# A nanobody against an Acidobacteriota ferredoxin-type protein

The target is a 2Fe-2S ferredoxin-type domain-containing protein from Acidobacteriota. Every structure and binding outcome described here is computed, not measured.

Target sequence: MSEQTCPPPPVSETSPSQSDLRDLLDPYERLVPIEIVGKPVEVPEKNRLLRCFQYLSLNTISYGDFCWNGDCTNCQVWYHTEGQSKDDDRTGLSCRMDVIEGMVITSMSPFIKLDRITK

Starting nanobody: QVQLVETGGGSVQAGDSLTLSCAASERSSSLVSMGWYRQVPGKEREPVAALMIKTGITNYADSVEGRFTISRDNAKNTMYLRMSSLKPEDTAVYYCAAFDELDDYDLYPYWGQGTQVTVSS

Predicted structure:
Amino acid sequence: MSEQTCPPPPVSETSPSQSDLRDLLDPYERLVPIEIVGKPVEVPEKNRLLRCFQYLSLNTISYGDFCWNGDCTNCQVWYHTEGQSKDDDRTGLSCRMDVIEGMVITSMSPFIKLDRITK
Amino acid sequence: QVQLVETGGGSVQAGDSLTLSCAASERSSSLVSMGWYRQVPGKEREPVAALMIKTGITNYADSVEGRFTISRDNAKNTMYLRMSSLKPEDTAVYYCAAFDELDDYDLYPYWGQGTQVTVSS
């Protein structure tokens, strides 16, 4: 995010912050494990999957080209859950579906850009 | 069960136009979206254009915006991709796809078999 002593970036007047993210997330009590293209991560339970991506990569998701209401396919993911084989991958719109504990995301729309995941 | 059949692929010169067609064998009342994807050997399939069935809203990959147009003829149950100003980098196998709603935005994909588009310099 922008530094206090540096000029802001050429985008919006302010970059999203941790407090902004807190306001966007639904209440949760714990993080749940999921896997994103081979990388294990932890994300807030009881939230839309696209919000979980926002939790992991605040700026790229916040400024991404998403409708957040199911009117486009830019948030589409392919995934499976425990008890399903990889050959049975499902697809869905991450802006409208809730995260599923243990879900394995095998592919994502290229509009979903997750910066280096630090966890 | 929906079957999708692409036609219209072929070899053309840079700057030419092509129109791809995707005919569906049956109509599904629960379709959410249809679209076009393309794949270069050794790379993952990438989205090219999408059309939301209920709203008619379209979107395009940055690389094709302004050059490609997706449209649908509901009476013929056929989707089209008009490609103009073709470039060699548009060379790929093009697939049509349709996405059927199973549960609240969980989708079931139907894929065509693909049609080759080759654009020469």

Numbering runs sequentially along each chain, without an antibody scheme, and mutations are always in the binder.

The starting design lays CDR3 along a target strand, with Tyr105 and Leu107 making backbone hydrogen bonds to target Leu93 and Thr91. Between them, Asp106 reaches target Tyr79 and Arg90, while the binder's Phe99 rests on target Trp78 and Thr91. In CDR2, Met52 and Ile57 meet the target loop around Asp71, and framework Pro47 sits against target Pro110. This design is our first lead.

## Mutant 1

With asparagine 59 to arginine and phenylalanine 99 to tyrosine, the binder is predicted to engage the target less tightly than the current lead does. Asn59 only grazes target Thr73 and Asn74, whereas Phe99 lies against Trp78 and Thr91. The mutant cannot be placed reliably, so we cannot tell whether the new charge or the new hydroxyl is responsible.

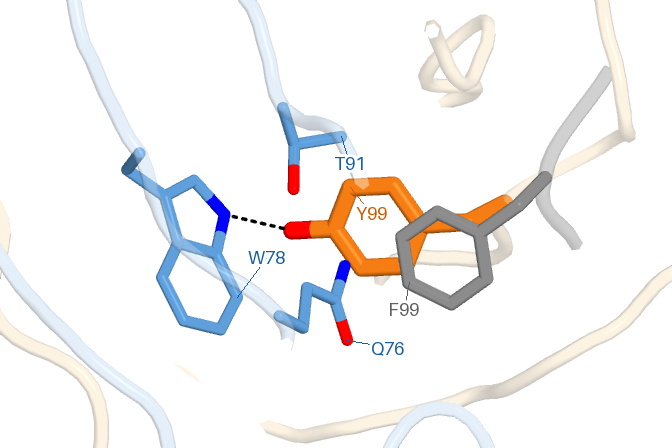
Phenylalanine 99 to tyrosine near target Gln76, Trp78 and Thr91, with the old side chain gray, the new one orange and target residues blue. Here and below, any dashes link polar atoms that lie close in one sampled model; the text goes by what most predictions agree on, which may be fewer bonds.

## Mutant 2

Changing aspartate 106 to glutamate would probably improve binding. The salt bridge to target Arg90 survives, and the hydrogen bond to Tyr79 gives way to closer contact with the arginine. Presumably the extra methylene provides a more comfortable reach. This becomes the current lead.

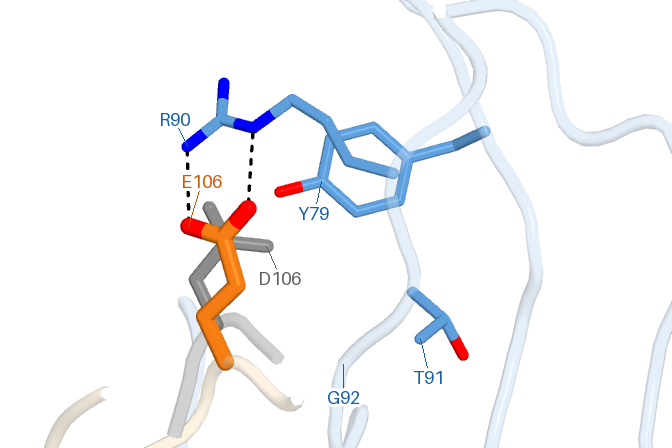
Aspartate 106 to glutamate beside target Tyr79, Arg90, Thr91 and Gly92.

## Mutant 3

Serine 28 to threonine, serine 33 to asparagine and methionine 52 to asparagine together give a probable improvement. Position 28 has no steady contact either way. Ser33 only brushes target Thr73, but Asn33 hydrogen-bonds to Thr73 and Gln76. Where Met52 simply leans on the target loop, Asn52 bonds to Thr73 and the backbone of Asp71 and Cys72.

The binder's Val32 also settles against target Thr73, though its Asn59 loses a bond to target Asn74. Small amides seem to suit this polar loop. All three mutations carry forward, with the credit shared.

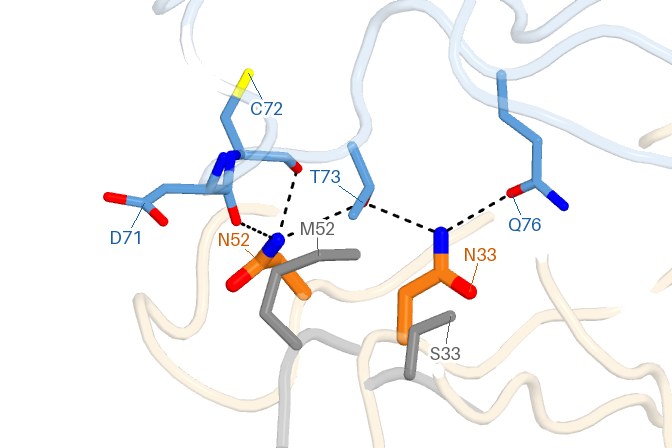
Methionine 52 to asparagine and serine 33 to asparagine beside target Asp71, Cys72, Thr73 and Gln76.

## Mutant 4

The binder bearing isoleucine 57 to asparagine and phenylalanine 99 to methionine is predicted to engage more tightly than the current lead. Position 57 gives up a marginal contact with target Phe111, and Met99 keeps target Trp78 but releases Thr91. Elsewhere, Leu107 and Pro109 gain contacts with target Leu93 and Thr91, respectively, while Asn52 loses its bond to target Thr73. A flexible methionine may let CDR3 settle, though neither mutation is isolated. Both are kept.

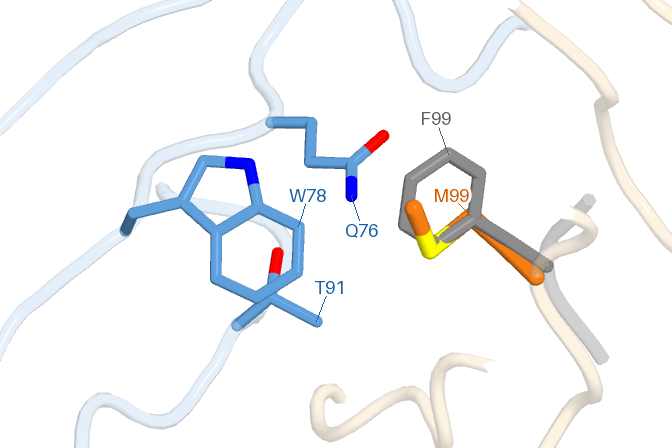
Phenylalanine 99 to methionine near target Gln76, Trp78 and Thr91.

## Mutant 5

Introducing methionine 99 to leucine and aspartate 104 to threonine would probably compromise binding severely. No dependable binding mode emerges. Threonine cannot reproduce Asp104's salt bridge to target Arg96, and branched leucine may fit Trp78 less well than methionine. Either could matter.

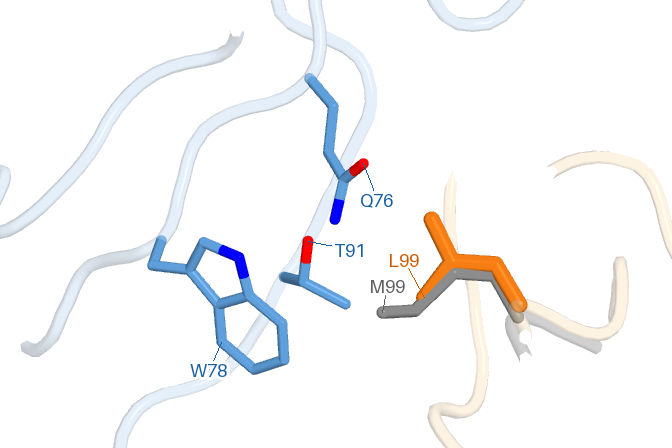
Methionine 99 to leucine near target Gln76, Trp78 and Thr91.

## Mutant 6

For glutamate 106 to tyrosine, the prediction is a large impairment. The ring lies against target Tyr79 and Arg90, but the salt bridge is gone. Contact alone is apparently not enough here, and a slimmer polar side chain seems to fit better.

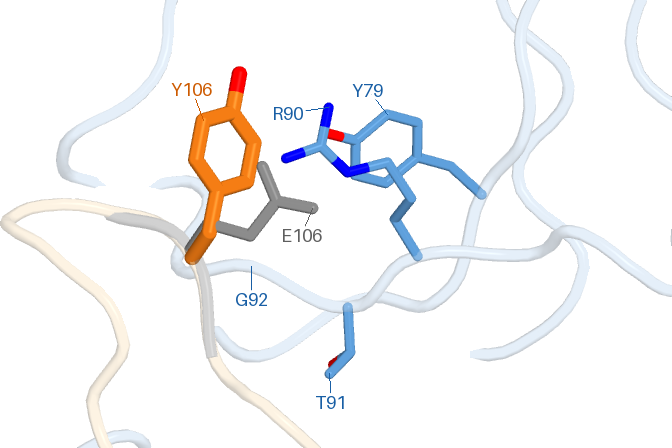
Glutamate 106 to tyrosine beside target Tyr79, Arg90, Thr91 and Gly92.

## Mutant 7

With methionine 99 to tyrosine and leucine 107 to isoleucine, the binder is expected to hold far less tightly than the current lead. Its placement becomes uncertain. In the lead, Met99 meets target Trp78, and Leu107 nestles against target Gln76 and Leu93 while its backbone bonds to Thr91. A rigid ring or a branch nearer the backbone could disturb this arrangement.

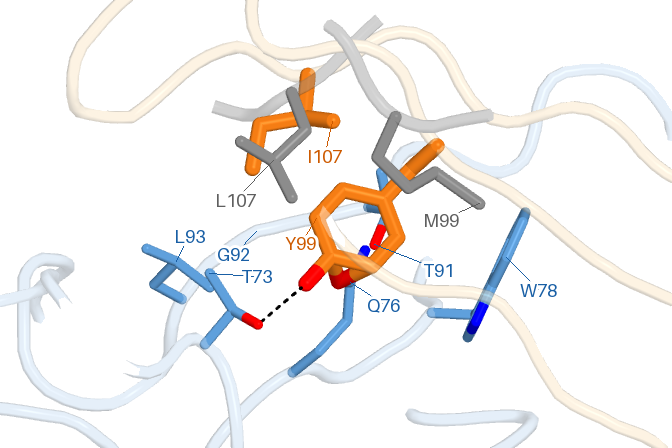
Leucine 107 to isoleucine and methionine 99 to tyrosine near target Thr73, Gln76, Trp78 and Thr91 through Leu93.

## Mutant 8

Making tyrosine 105 to arginine and glutamate 106 to glycine would probably weaken binding greatly. Tyr105 normally rests on target Arg96 and Met97, and Glu106 pairs with target Arg90. The mutant has no trustworthy orientation, but plausibly it brings like charges together and loosens the backbone that pairs with the target strand.

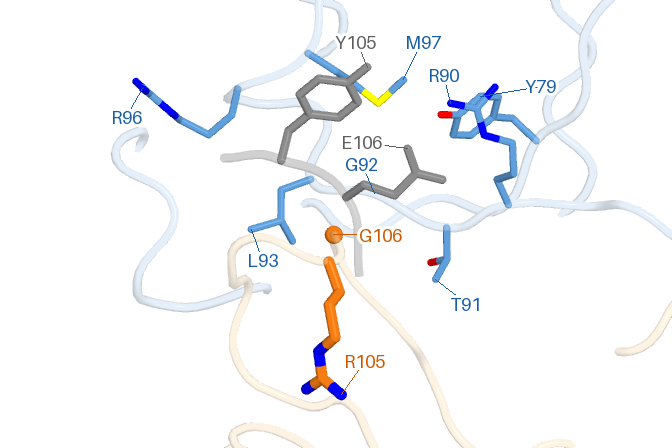
Tyrosine 105 to arginine and glutamate 106 to glycine, overlaid on the earlier design's pose, near target Tyr79, Arg90 through Leu93, Arg96 and Met97.

## Mutant 9

Glutamate 106 to lysine with leucine 107 to phenylalanine amounts to a probable large impairment. The complex is no longer well defined. Lysine would face target Arg90 with the same charge, and phenylalanine may crowd Leu107's place beside target Gln76 and Leu93.

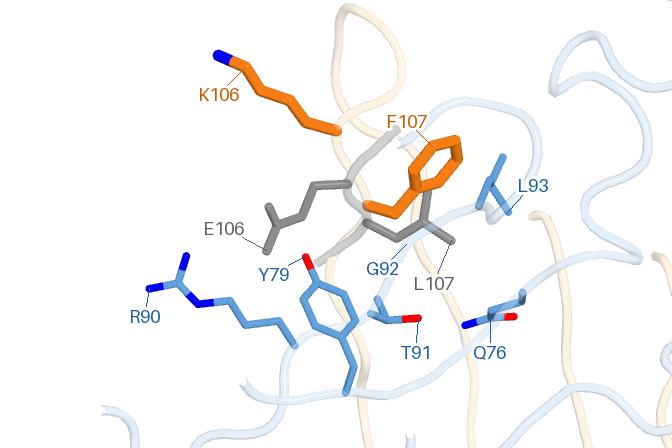
Leucine 107 to phenylalanine and glutamate 106 to lysine near target Gln76, Tyr79 and Arg90 through Leu93.

## Mutant 10

The binder carrying threonine 58 to isoleucine and leucine 107 to tyrosine is predicted to engage far less tightly than the current lead. It finds no convincing seat. Thr58 only skims target Phe111, so I suspect the ring replacing the well-seated Leu107, though the pair does not prove it.

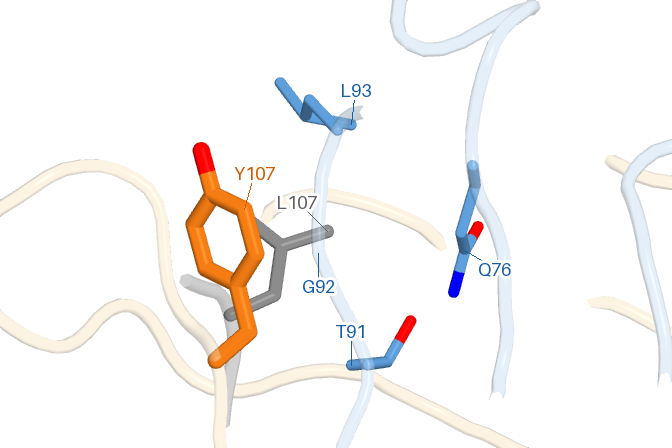
Leucine 107 to tyrosine near target Gln76, Thr91, Gly92 and Leu93.

## Mutant 11

If we combine aspartate 104 to glycine, tyrosine 105 to tryptophan and glutamate 106 to methionine, binding would probably suffer badly. This removes the acids that pair with target Arg96 and Arg90 and enlarges the ring beside Met97. Without a reliable model of the complex, the effects cannot be separated.

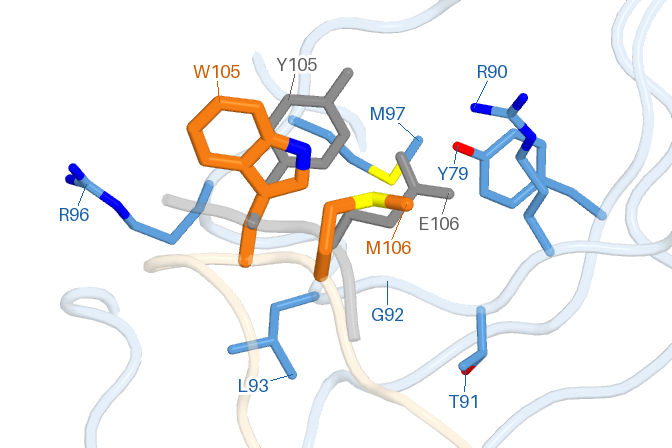
Tyrosine 105 to tryptophan and glutamate 106 to methionine near target Tyr79, Arg90 through Leu93, Arg96 and Met97.

## Mutant 12

Glutamate 106 to tyrosine plus leucine 107 to valine gives a probable large impairment. The binding mode is unresolved. Valine may fall short of target Gln76 and Leu93, but tyrosine facing Arg90 already fares badly alone, so we learn little about valine.

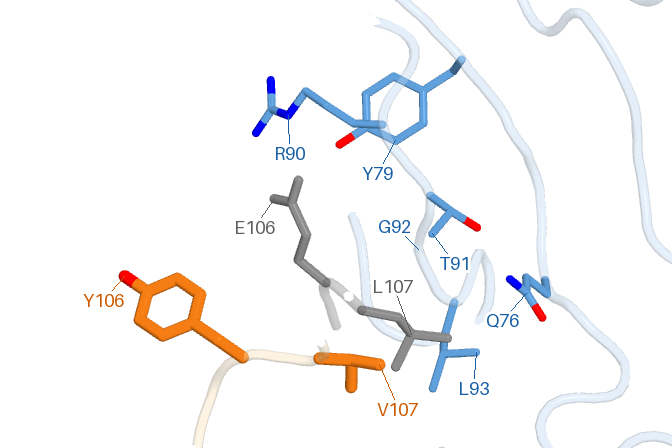
Leucine 107 to valine and glutamate 106 to tyrosine, overlaid on the earlier design's pose, near target Gln76, Tyr79 and Arg90 through Leu93.

## Mutant 13

With asparagine 33 to histidine and asparagine 52 to tyrosine, predicted binding is far weaker than the current lead's. No credible placement remains. In the lead, Asn33 bonds to target Thr73 and Gln76, and Asn52 to the backbone of target Asp71 and Cys72. Rings are probably too bulky to reproduce that close approach.

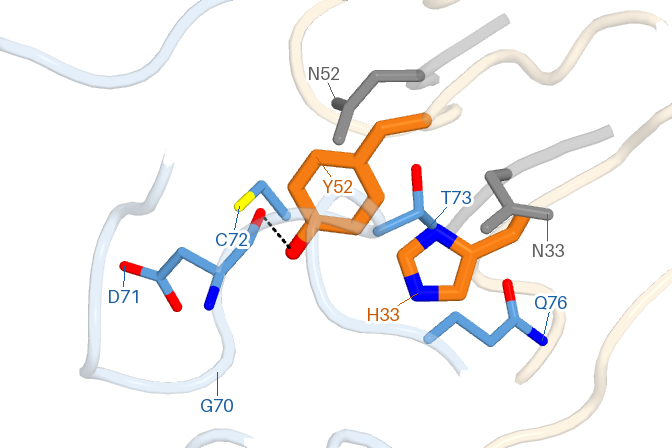
Asparagine 52 to tyrosine and asparagine 33 to histidine near target Gly70 through Thr73 and Gln76.

## Mutant 14

Combining asparagine 52 to arginine, asparagine 57 to arginine and glutamate 106 to aspartate would probably compromise binding heavily. The orientation becomes unreliable. Asn57 has no steady contact to lose, but Arg52 may overshoot the target backbone that asparagine bonds to, despite the acidic Asp71. Aspartate also undoes the earlier gain at target Arg90.

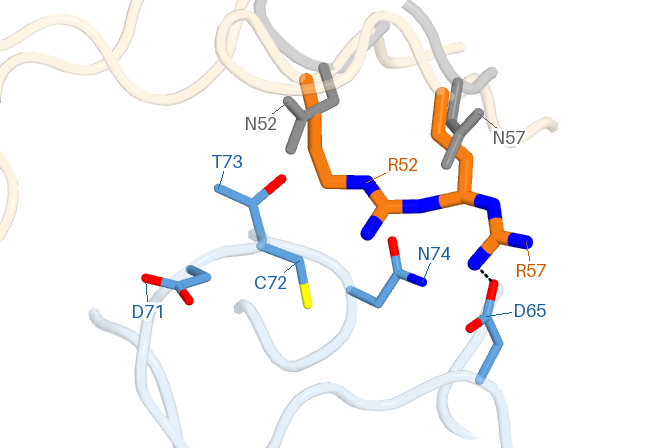
Asparagine 52 to arginine and asparagine 57 to arginine near target Asp65 and Asp71 through Asn74.

## Mutant 15

For lysine 54 to glutamine with leucine 107 to isoleucine, a large impairment is predicted. The binder cannot be positioned with confidence. Lys54 only grazes target Asp71, although its charge could still help. As this is the second setback involving Ile107, leucine's shape against target Gln76 and Leu93 probably matters.

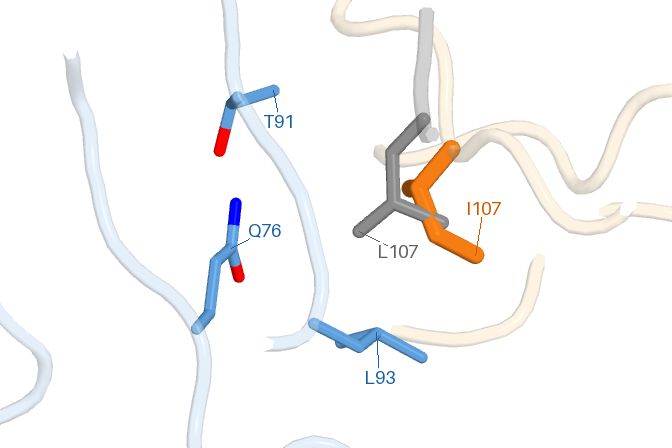
Leucine 107 to isoleucine, overlaid on the earlier design's pose, near target Gln76, Thr91 and Leu93.

## Mutant 16

The binder bearing asparagine 59 to glycine and tyrosine 105 to valine is predicted to engage more tightly than the current lead. Val105 retains tyrosine's backbone bond to target Leu93 and its contacts with Arg96 and Met97, so the ring looks dispensable. Asn59 leans on target Phe111, whereas glycine only skims Pro110 and Phe111.

Meanwhile, the binder's Pro47 reaches target Ser107, Ala50 meets target Pro110, and Asn57 bonds to target Asp65. Less bulk may allow closer seating. Both mutations carry forward.

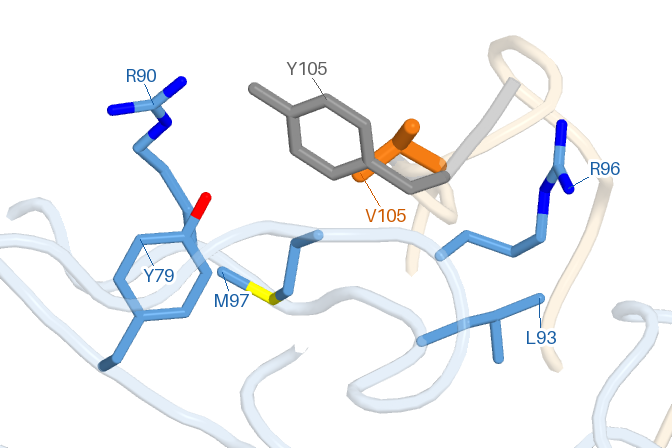
Tyrosine 105 to valine near target Tyr79, Arg90, Leu93, Arg96 and Met97.

## Mutant 17

Changing glutamate 106 to glutamine would probably leave binding about the same. In the current lead, Glu106 hydrogen-bonds to target Tyr79 as well as pairing with Arg90. Glutamine keeps only the Tyr79 bond, suggesting that length and polarity matter more than charge itself. The lead retains glutamate.

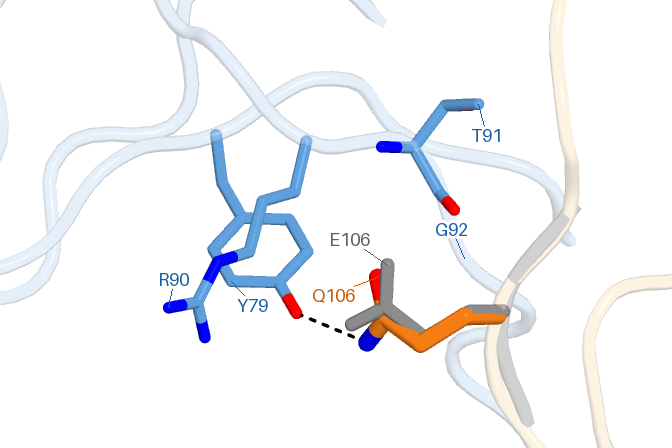
Glutamate 106 to glutamine beside target Tyr79, Arg90, Thr91 and Gly92.

## Mutant 18

Valine 32 to alanine, methionine 99 to phenylalanine and valine 105 to tyrosine together give a probable impairment. Ala32 nearly loses valine's contact with target Thr73. Phe99 adds target Thr91 to methionine's Gln76 and Trp78, and Tyr105 keeps valine's partners. The binder's Asn52 gains contact with target Cys72, but its Tyr37 leaves target Trp78. The losses may outweigh the gains, though no single mutation can be blamed.

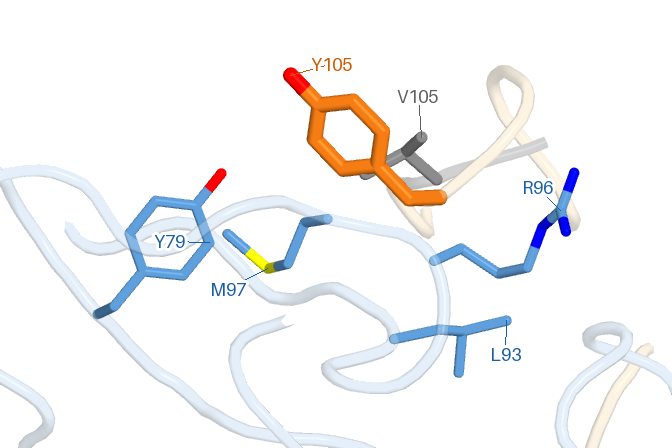
Valine 105 to tyrosine near target Tyr79, Leu93, Arg96 and Met97.

## Mutant 19

With lysine 54 to asparagine, asparagine 57 to tyrosine and proline 109 to arginine, the binder is expected to engage far less tightly than the current lead. No dependable complex forms in the prediction. Lys54's contact with target Asp71 is marginal, so likelier causes are disrupting Asn57's bond to target Asp65 or Pro109's fit against target Trp78 and Thr91.

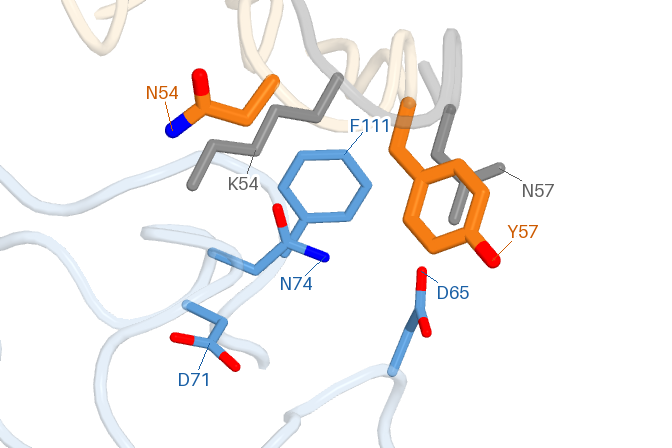
Asparagine 57 to tyrosine and lysine 54 to asparagine near target Asp65, Asp71, Asn74 and Phe111.

## What this target wants

The best design is mutant 16, with a confidently modelled interface and far better predicted binding than the start. It carries Thr28, Asn33, Asn52, Asn57, Gly59, Met99, Val105 and Glu106.

Final nanobody: QVQLVETGGGSVQAGDSLTLSCAASERTSSLVNMGWYRQVPGKEREPVAALNIKTGNTGYADSVEGRFTISRDNAKNTMYLRMSSLKPEDTAVYYCAAMDELDDVELYPYWGQGTQVTVSS

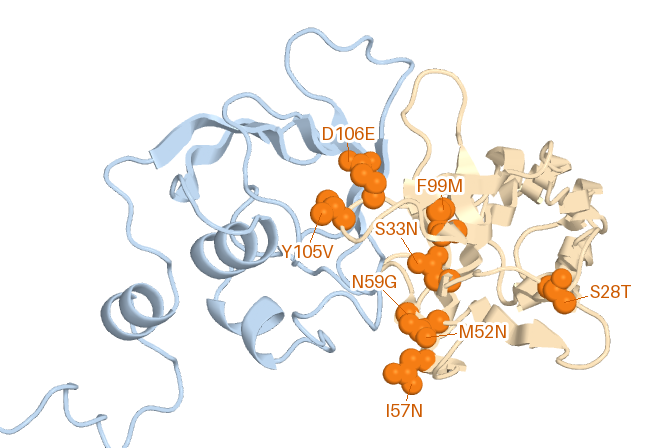
The final complex, with the target pale blue, the binder pale orange and side chains that differ from the start as orange spheres.

The predictions favor a CDR3 whose backbone pairs with target Leu93 and Thr91 through positions 105 and 107. Valine suffices at 105, while every mutant replacing Leu107 fares badly, though always alongside other changes. Position 106 suits glutamate or glutamine reaching target Tyr79, and Asp104 supplies an acid for target Arg96.

Around target Trp78, the favored design gathers the hydrophobic surfaces of Tyr37, Met99, Pro109 and Trp111. On the target's polar loops, it uses small amides: Asn33 for Thr73 and Gln76, Asn52 for the Cys72 backbone and Asn57 for Asp65. The binder's Val32 covers target Thr73, its Pro47 and Ala50 meet target Pro110, and its Asp62 pairs with target Lys113.

The predictions argue most directly against tyrosine at 106. From combined mutations, they also discourage positive charges facing the target's arginines, bulky replacements for the asparagines, and reshaping Leu107.